Editing a nanobody against a bacterial peptidyl-prolyl cis-trans isomerase

The target is a bacterial peptidyl-prolyl cis-trans isomerase: MVTTDSGLQYQDSECGQGPEAASGDLVTVHYTGKLENGETFDSSVGGEPFTFPLGVGQAIPGWDEGVQGMSVGGKRTLTIPPELGYGVAGSPPVIPRNATLIFDIEVFEIQPG

The starting nanobody, numbered sequentially along its chain: EVQLVESGGGLVQPGGSLRLSCAASGFTFSQYFMSWVRQAPGKGLEWVATISRNSVFIDYVDSVKGRFTISRDNAKKSLYLQMNSLRAEDTAVYYCAAVRSPPLRSAGEIVYRGQGTLVTVSS

A model of the two together, with the target as the first chain:
Amino acid sequence: MVTTDSGLQYQDSECGQGPEAASGDLVTVHYTGKLENGETFDSSVGGEPFTFPLGVGQAIPGWDEGVQGMSVGGKRTLTIPPELGYGVAGSPPVIPRNATLIFDIEVFEIQPG
Amino acid sequence: EVQLVESGGGLVQPGGSLRLSCAASGFTFSQYFMSWVRQAPGKGLEWVATISRNSVFIDYVDSVKGRFTISRDNAKKSLYLQMNSLRAEDTAVYYCAAVRSPPLRSAGEIVYRGQGTLVTVSS
């Protein structure tokens, strides 16, 4: 269990192999997102994987920080405090106000930027 | 060209049922959360229901819980709303909407919306 200076918490369950994800890369993942109460609010598992540009502000700050350094085959659980997620406002109806988010992430592909 | 085309609206008596459909084209349907929103005469837009990309998250406005069921078929690029036990206050134009999903910063924002299908519940 690692807590970063931003308050992001993460724990690797599997270390990947090869080059690490860095800002500017296109990263392809499967993920499952849960609220603190254990309710799943989103998952890519069972469908197409999700590809996003890392570190450019398209994803929430907790993802831009938390996916950095992962390698293909890596599995990481992020615990994202509200200030690194959707804040006090949330994103109703999916994300409630002031929510801590838990994401299980597995990296499948990294395309360098 | 992006299209969302709603169908299945009509006139129905209170207590009756309707099934709305929405056919999607021109975008990757399976990668969006989908919602039904409605607009009653002279009113603003009201969120009705949301379904996640693989249907793991489903939620409804309280006034329709237990009566409406949202579903999707990603292979057919289609969204559905089964409306049972209809009431006069359900009268509205119903819109199919694609919404931005987590983990994106602007989650919940409507990206595409159809032209709507009218549902009238009247004796």

All structures and outcomes here are computed predictions, not measurements.

Q: Will the target be bound less tightly after the binder edits N54→H and P103→F?

A: Yes, far less tightly, the prediction says, so the starting design remains the incumbent. Binder P103, in CDR3, nestles among target Y31, F50, W63 and F103, while binder N54, in CDR2, hydrogen-bonds to the backbone of target S43 and V45. The variant cannot be placed reliably. Phenylalanine may overfill the aromatic pocket, though either edit could be responsible.

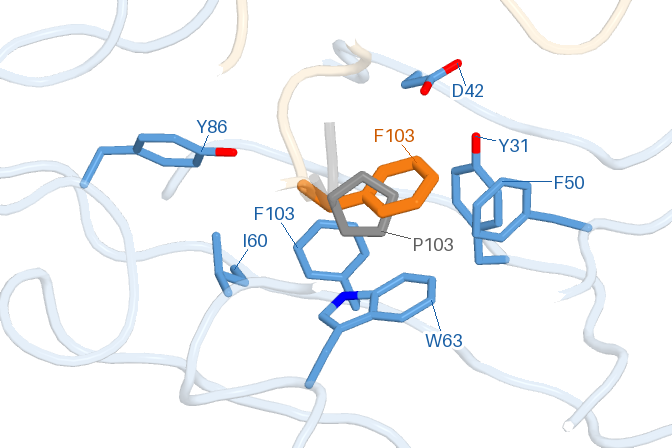
P103→F near target Y31, F50 and W63, with the old side chain gray, the new one orange and target residues blue. These views use one predicted model apiece and draw its polar contacts as dashes; the description keeps to bonds found in a majority of the models.

Q: Following F33→L and N54→D, how does the binder compare with the incumbent?

A: It is predicted to bind worse. Binder F33, in CDR1, rests against target D42 and V94. No dependable structure emerges, but leucine may cover that surface less well, and aspartate may be repelled by target D42.

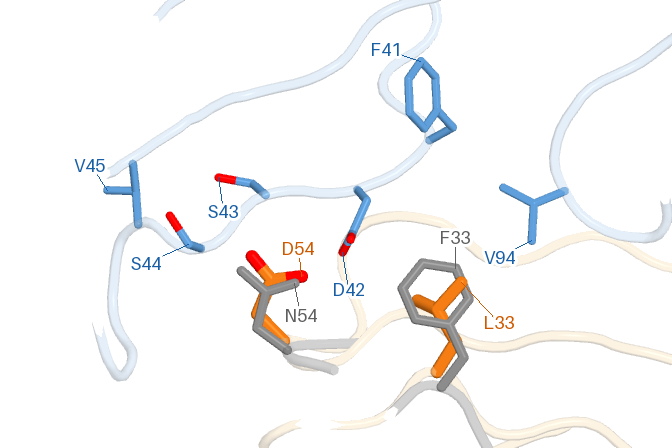
F33→L and N54→D near target D42, S43, V45 and V94.

Q: Could D59→E, P103→I and R105→Q weaken the interaction?

A: Yes, weakening is predicted. Isoleucine still occupies the pocket but loses proline's backbone hydrogen bond to target Y86. Glutamine gives up arginine's packing along target G57, A59 and P61, and its bond to G57. Binder position 59 only grazes target P93 either way, so the CDR3 edits are the likelier cause.

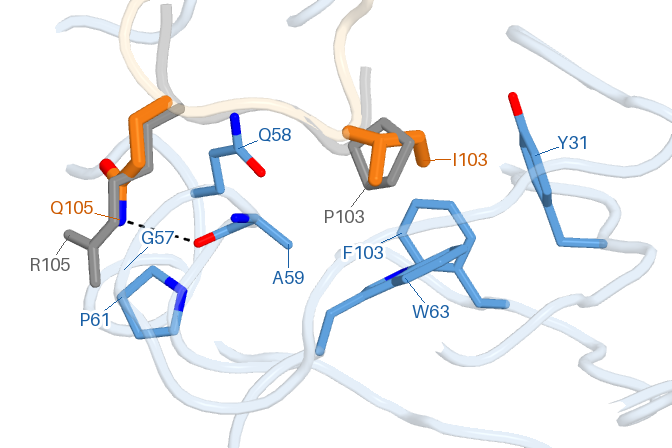
P103→I and R105→Q near target G57, A59, P61 and W63.

Q: What verdict would you give R53→Y with L104→M?

A: Strongly unfavourable; predicted binding drops sharply. Binder R53, in CDR2, forms a salt bridge with target D42 and a hydrogen bond to target Y31, whereas binder L104 bonds to target Y86 through its backbone. The variant has no reliable placement, but losing the positive charge is a plausible cause.

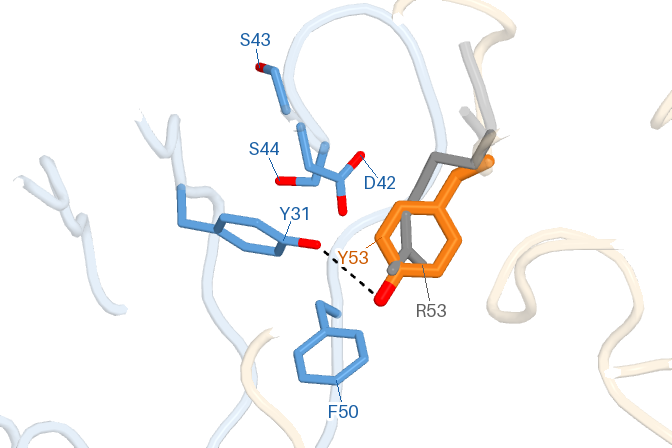
R53→Y near target Y31, D42 and F50.

Q: Assuming the N54→R, F57→Y variant were built, would it beat the incumbent?

A: Probably not; it is expected to fall short. Arginine keeps the bond to target V45 and touches G46, but loses S43. Binder residue 57, also in CDR2, stays against target F41 but leaves V94, perhaps because a hydroxyl suits that nonpolar patch poorly.

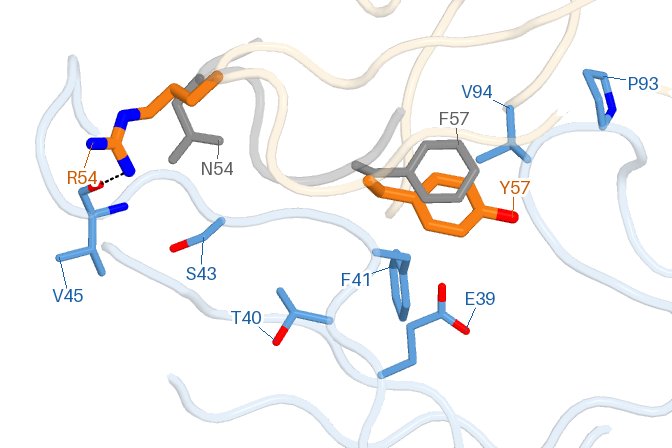
N54→R and F57→Y near target F41, S43, V45 and V94.

Q: Will the target be bound less tightly after P103→L and R105→Q?

A: Yes, much less tightly in the prediction, and no trustworthy structure results. The earlier step with isoleucine, the same glutamine and D59→E fell less far, suggesting that leucine is a poorer substitute for the compact proline ring.

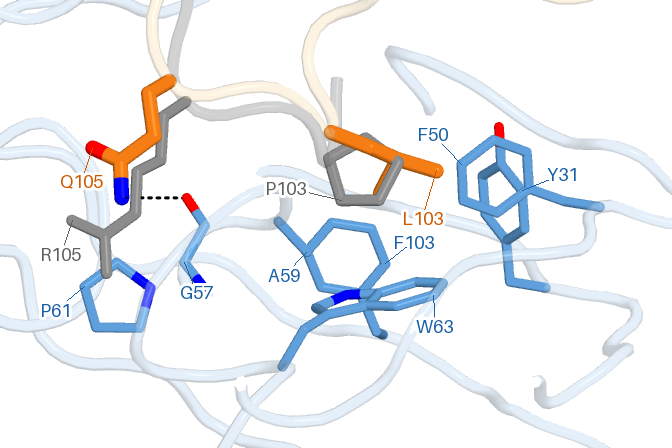
P103→L and R105→Q near target Y31, F50, P61 and W63.

Q: Following Q31→N, N54→R and R105→P, how does binding compare with the incumbent's?

A: It is modelled as worse, with the binder's placement uncertain. Binder Q31, in CDR1, hydrogen-bonds to target E48, which the shorter asparagine might not reach. Proline at 105 lacks both a backbone NH and arginine's long side chain, so it may grip the target's G57–P61 stretch poorly.

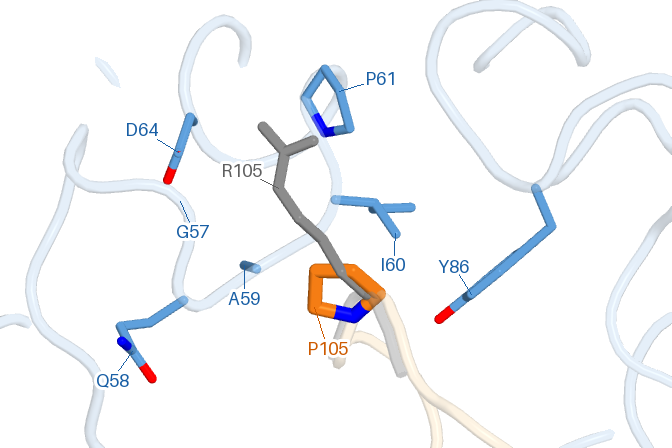
R105→P near target G57, Q58, A59 and P61.

Q: Could N54→D and R105→H weaken the interaction?

A: Yes, a large loss is predicted. The new contacts cannot be read reliably. Histidine probably cannot match arginine's contacts along target G57–P61, although the aspartate, part of an earlier losing step, may share the blame.

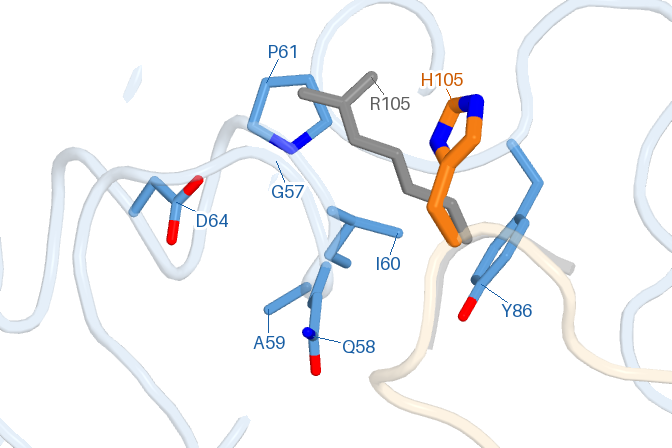
R105→H near target G57, A59, P61 and D64.

Q: What verdict would you give N54→Q with G108→N?

A: Favourable; predicted binding goes up, and both edits enter the incumbent. Glutamine loses asparagine's hydrogen bonds and merely brushes target S43–G47. In CDR3, however, binder N108 supplies a side-chain amide that bonds to the backbone of target P92, and binder P102 gains contact with target Y86. These gains may outweigh the loss, but neither edit is tested alone.

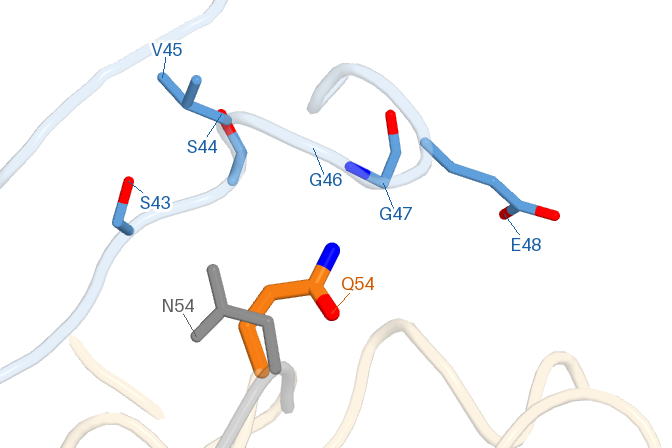
N54→Q beside target S43 through E48.

Q: Assuming the T50→Y, P102→I variant were built, would it beat the incumbent?

A: Probably not; it is predicted to fall far short. The CDR2 tyrosine leans on target P93, and isoleucine adds target F103 to proline's nonpolar contacts. Yet target Y31 loses both its hydrogen bond to the backbone of binder 102 and its packing with binder P103. The extra bulk may unsettle CDR3 in this setting.

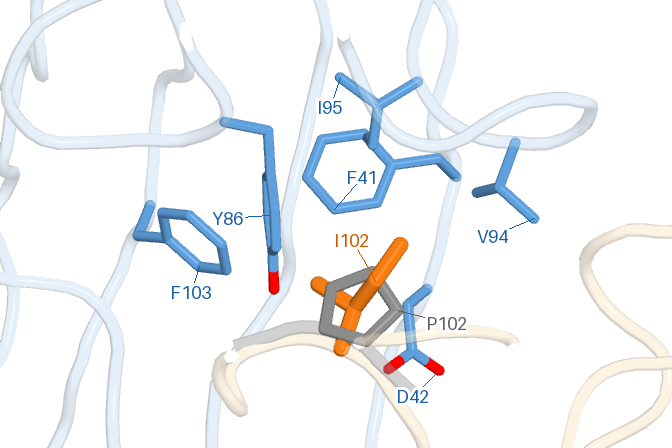
P102→I near target F41, Y86, I95 and F103.

Q: Will the target be bound less tightly after F57→Y and P102→L?

A: Yes, far weaker binding is expected. Binder F57 and P102 share a nonpolar patch on target F41 and V94. Enlarging both could crowd it, but there is no credible structure to confirm this.

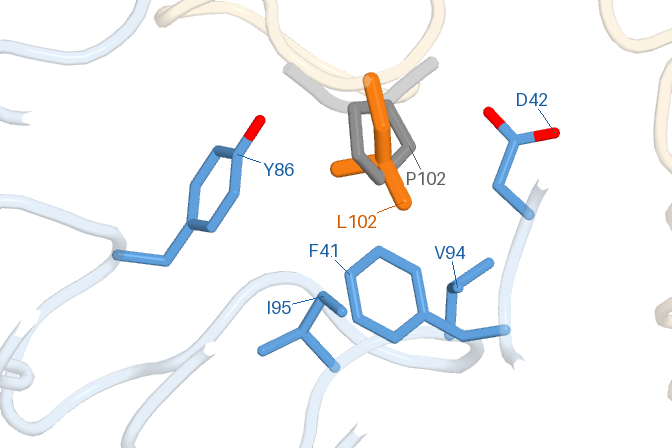
P102→L near target F41, Y86, V94 and I95.

Q: Following T50→Y, V56→Y and P102→I, how does the binder compare with the incumbent?

A: It is predicted to bind worse. Binder 102 again loses its bond to target Y31, and binder P103 loses contact with target Y31 and F103. In CDR2, binder Y56 lies on target T40 and S43, where valine met T40 and D42. The setback is milder than with T50→Y and P102→I alone, suggesting that V56→Y helps.

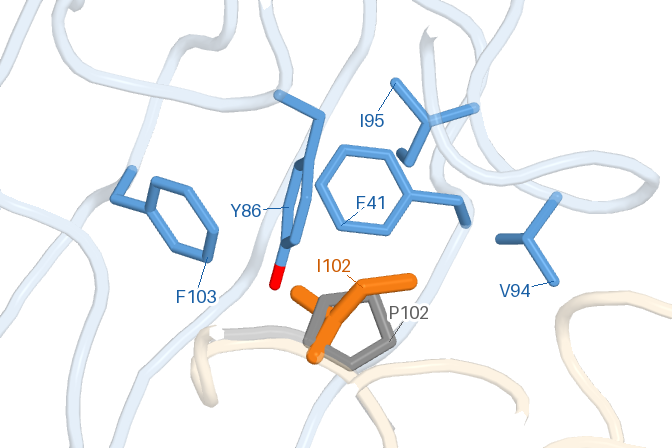
P102→I near target Y86, V94, I95 and F103.

Q: Could R53→T and D59→R weaken the interaction?

A: Yes, the prediction is weaker binding. Threonine hydrogen-bonds to target D42 and the S43 backbone, but the salt bridge and the bond to target Y31 are gone. Binder position 59 still hardly reaches target P93, so the loss of binder R53 is the likelier cause.

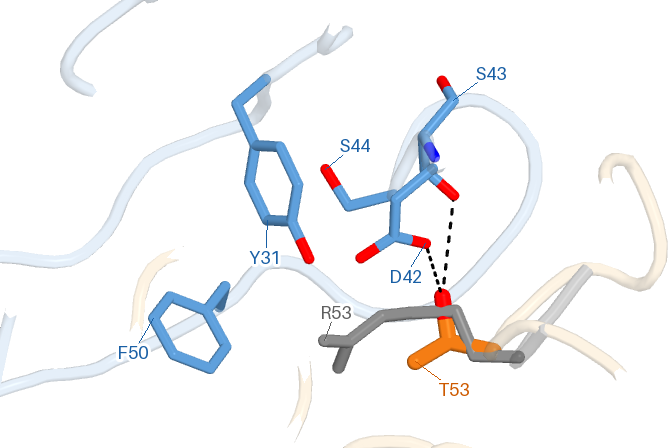
R53→T near target Y31, D42 and S43.

Q: What verdict would you give T50→Y, V56→Y and S101→G together?

A: Favourable; predicted binding rises, and all three are carried forward. Binder Y50 covers target P93 and V94, which threonine only skimmed, and binder Y56 again meets target T40 and S43. Binder S101 hardly engaged the target, and glycine makes no lasting contact, so any benefit there may come from freeing the CDR3 backbone.

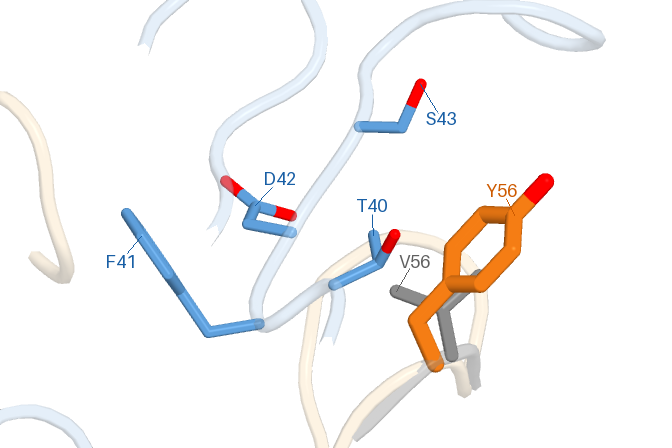
V56→Y near target T40, F41, D42 and S43.

Q: Assuming the Y50→T, N108→G variant were built, would it beat the incumbent?

A: Most likely, yes; it is predicted to bind better, and both reversions are kept. They give up tyrosine's packing on target P93 and V94 and asparagine's bonds to target S91 and P92, while binder A107 regains a backbone bond to target S91 lost in the previous step. The contacts do not readily explain the gain.

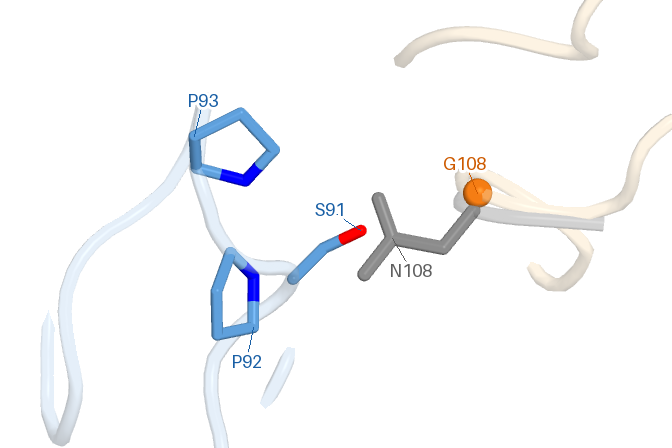
N108→G near target S91, P92 and P93.

Q: Will the target be bound less tightly after P102→I and G108→N?

A: No, more tightly in the prediction, and both edits join the incumbent. Isoleucine keeps target Y86, V94 and I95 but leaves F41, and asparagine again bonds to the backbone of target P92. CDR1 contacts shift too: binder S30 bonds to target E48 and binder Q31 engages target F50 and T51, while binder F33 leaves target D42 and V94. Isoleucine's earlier losses came alongside binder Y50 and S101, so it may need the smaller T50, the flexible G101, or both.

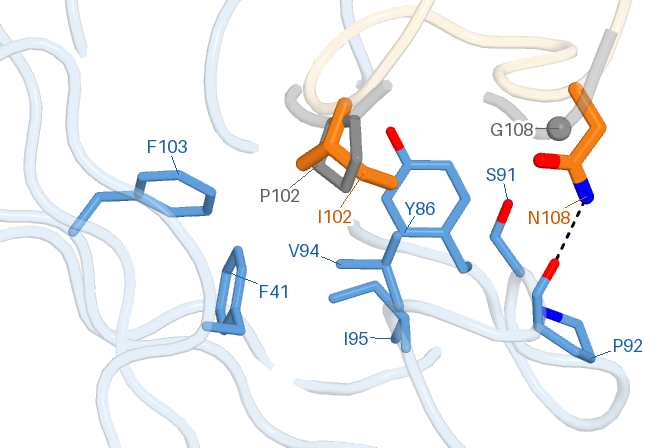
P102→I and G108→N near target Y86, P92, V94 and I95.

Q: Following S52→Y and R53→K, how does the binder compare with the incumbent?

A: It is predicted to bind far worse, and its position is uncertain. In CDR2, binder S52 hydrogen-bonds to target D42, while binder R53 now bonds to target Y31 and rests on target F50. Tyrosine may not fit in serine's space, and lysine may not reproduce the contacts of arginine's flat guanidinium group.

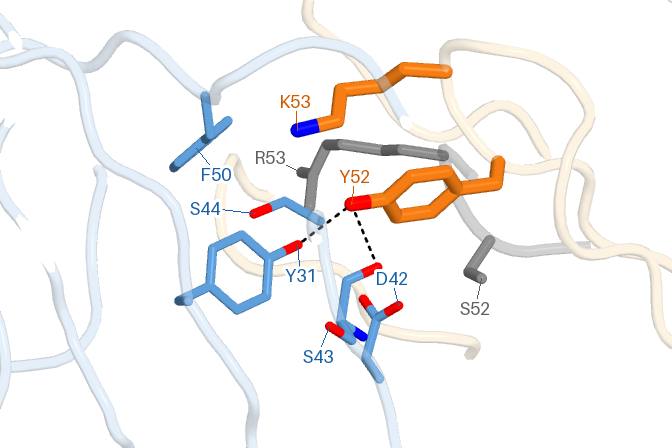
S52→Y and R53→K near target Y31, D42 and F50.

Q: Could Q31→F and R105→N weaken the interaction?

A: Yes, a steep drop is predicted. Phenylalanine stays on target F50 but cannot make glutamine's bonds to the backbone of target P49 and T51. Asparagine keeps arginine's hydrogen bonds yet loses its packing along target G57, A59, I60 and P61. Either loss could account for the result.

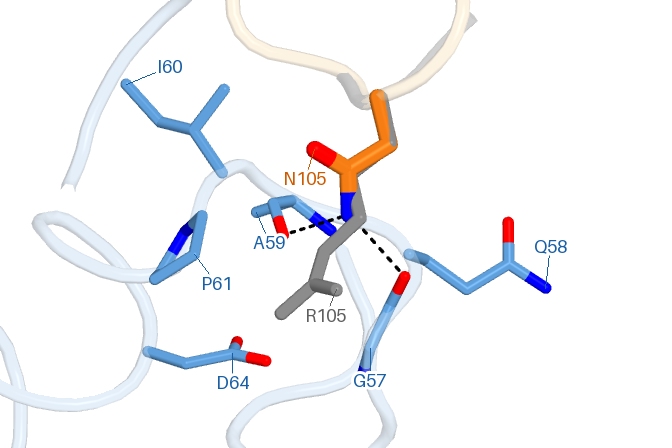
R105→N near target G57, A59, I60 and P61.

The best design carries N54→Q, V56→Y, S101→G, P102→I and G108→N, and is predicted to bind far better than the start, with a confidently modelled interface: EVQLVESGGGLVQPGGSLRLSCAASGFTFSQYFMSWVRQAPGKGLEWVATISRQSYFIDYVDSVKGRFTISRDNAKKSLYLQMNSLRAEDTAVYYCAAVRGIPLRSANEIVYRGQGTLVTVSS

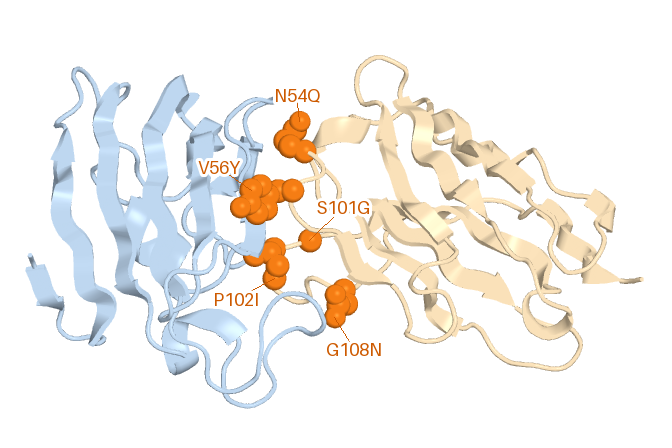
The final complex, with the target pale blue, the binder pale orange and side chains that differ from the start as orange spheres.

The predictions favour a binder anchored by CDR3. Binder 103 is best as a compact proline, seated among target F50, W63 and F103 with backbone bonds to target I60 and Y86. Binder 105 is best as arginine, long enough both to bond to and lie along target G57–P61. Binder 102 suits a nonpolar side chain against target Y86, V94 and I95, though isoleucine succeeds only alongside binder T50 and G101.

Around this anchor, the favoured design has arginine at 53 reaching target Y31, a small serine at 52 bonding to target D42, tyrosine at 56 over target T40–S43 and phenylalanine at 57 on target P93 and V94. Amide side chains at binder 31, 54 and 108 bond to the target's backbone. Because the edits come in groups, individual roles remain inferences, but the predictions argue against enlarging binder 52, 57 or 103, replacing either arginine, or pairing binder Y50 with I102.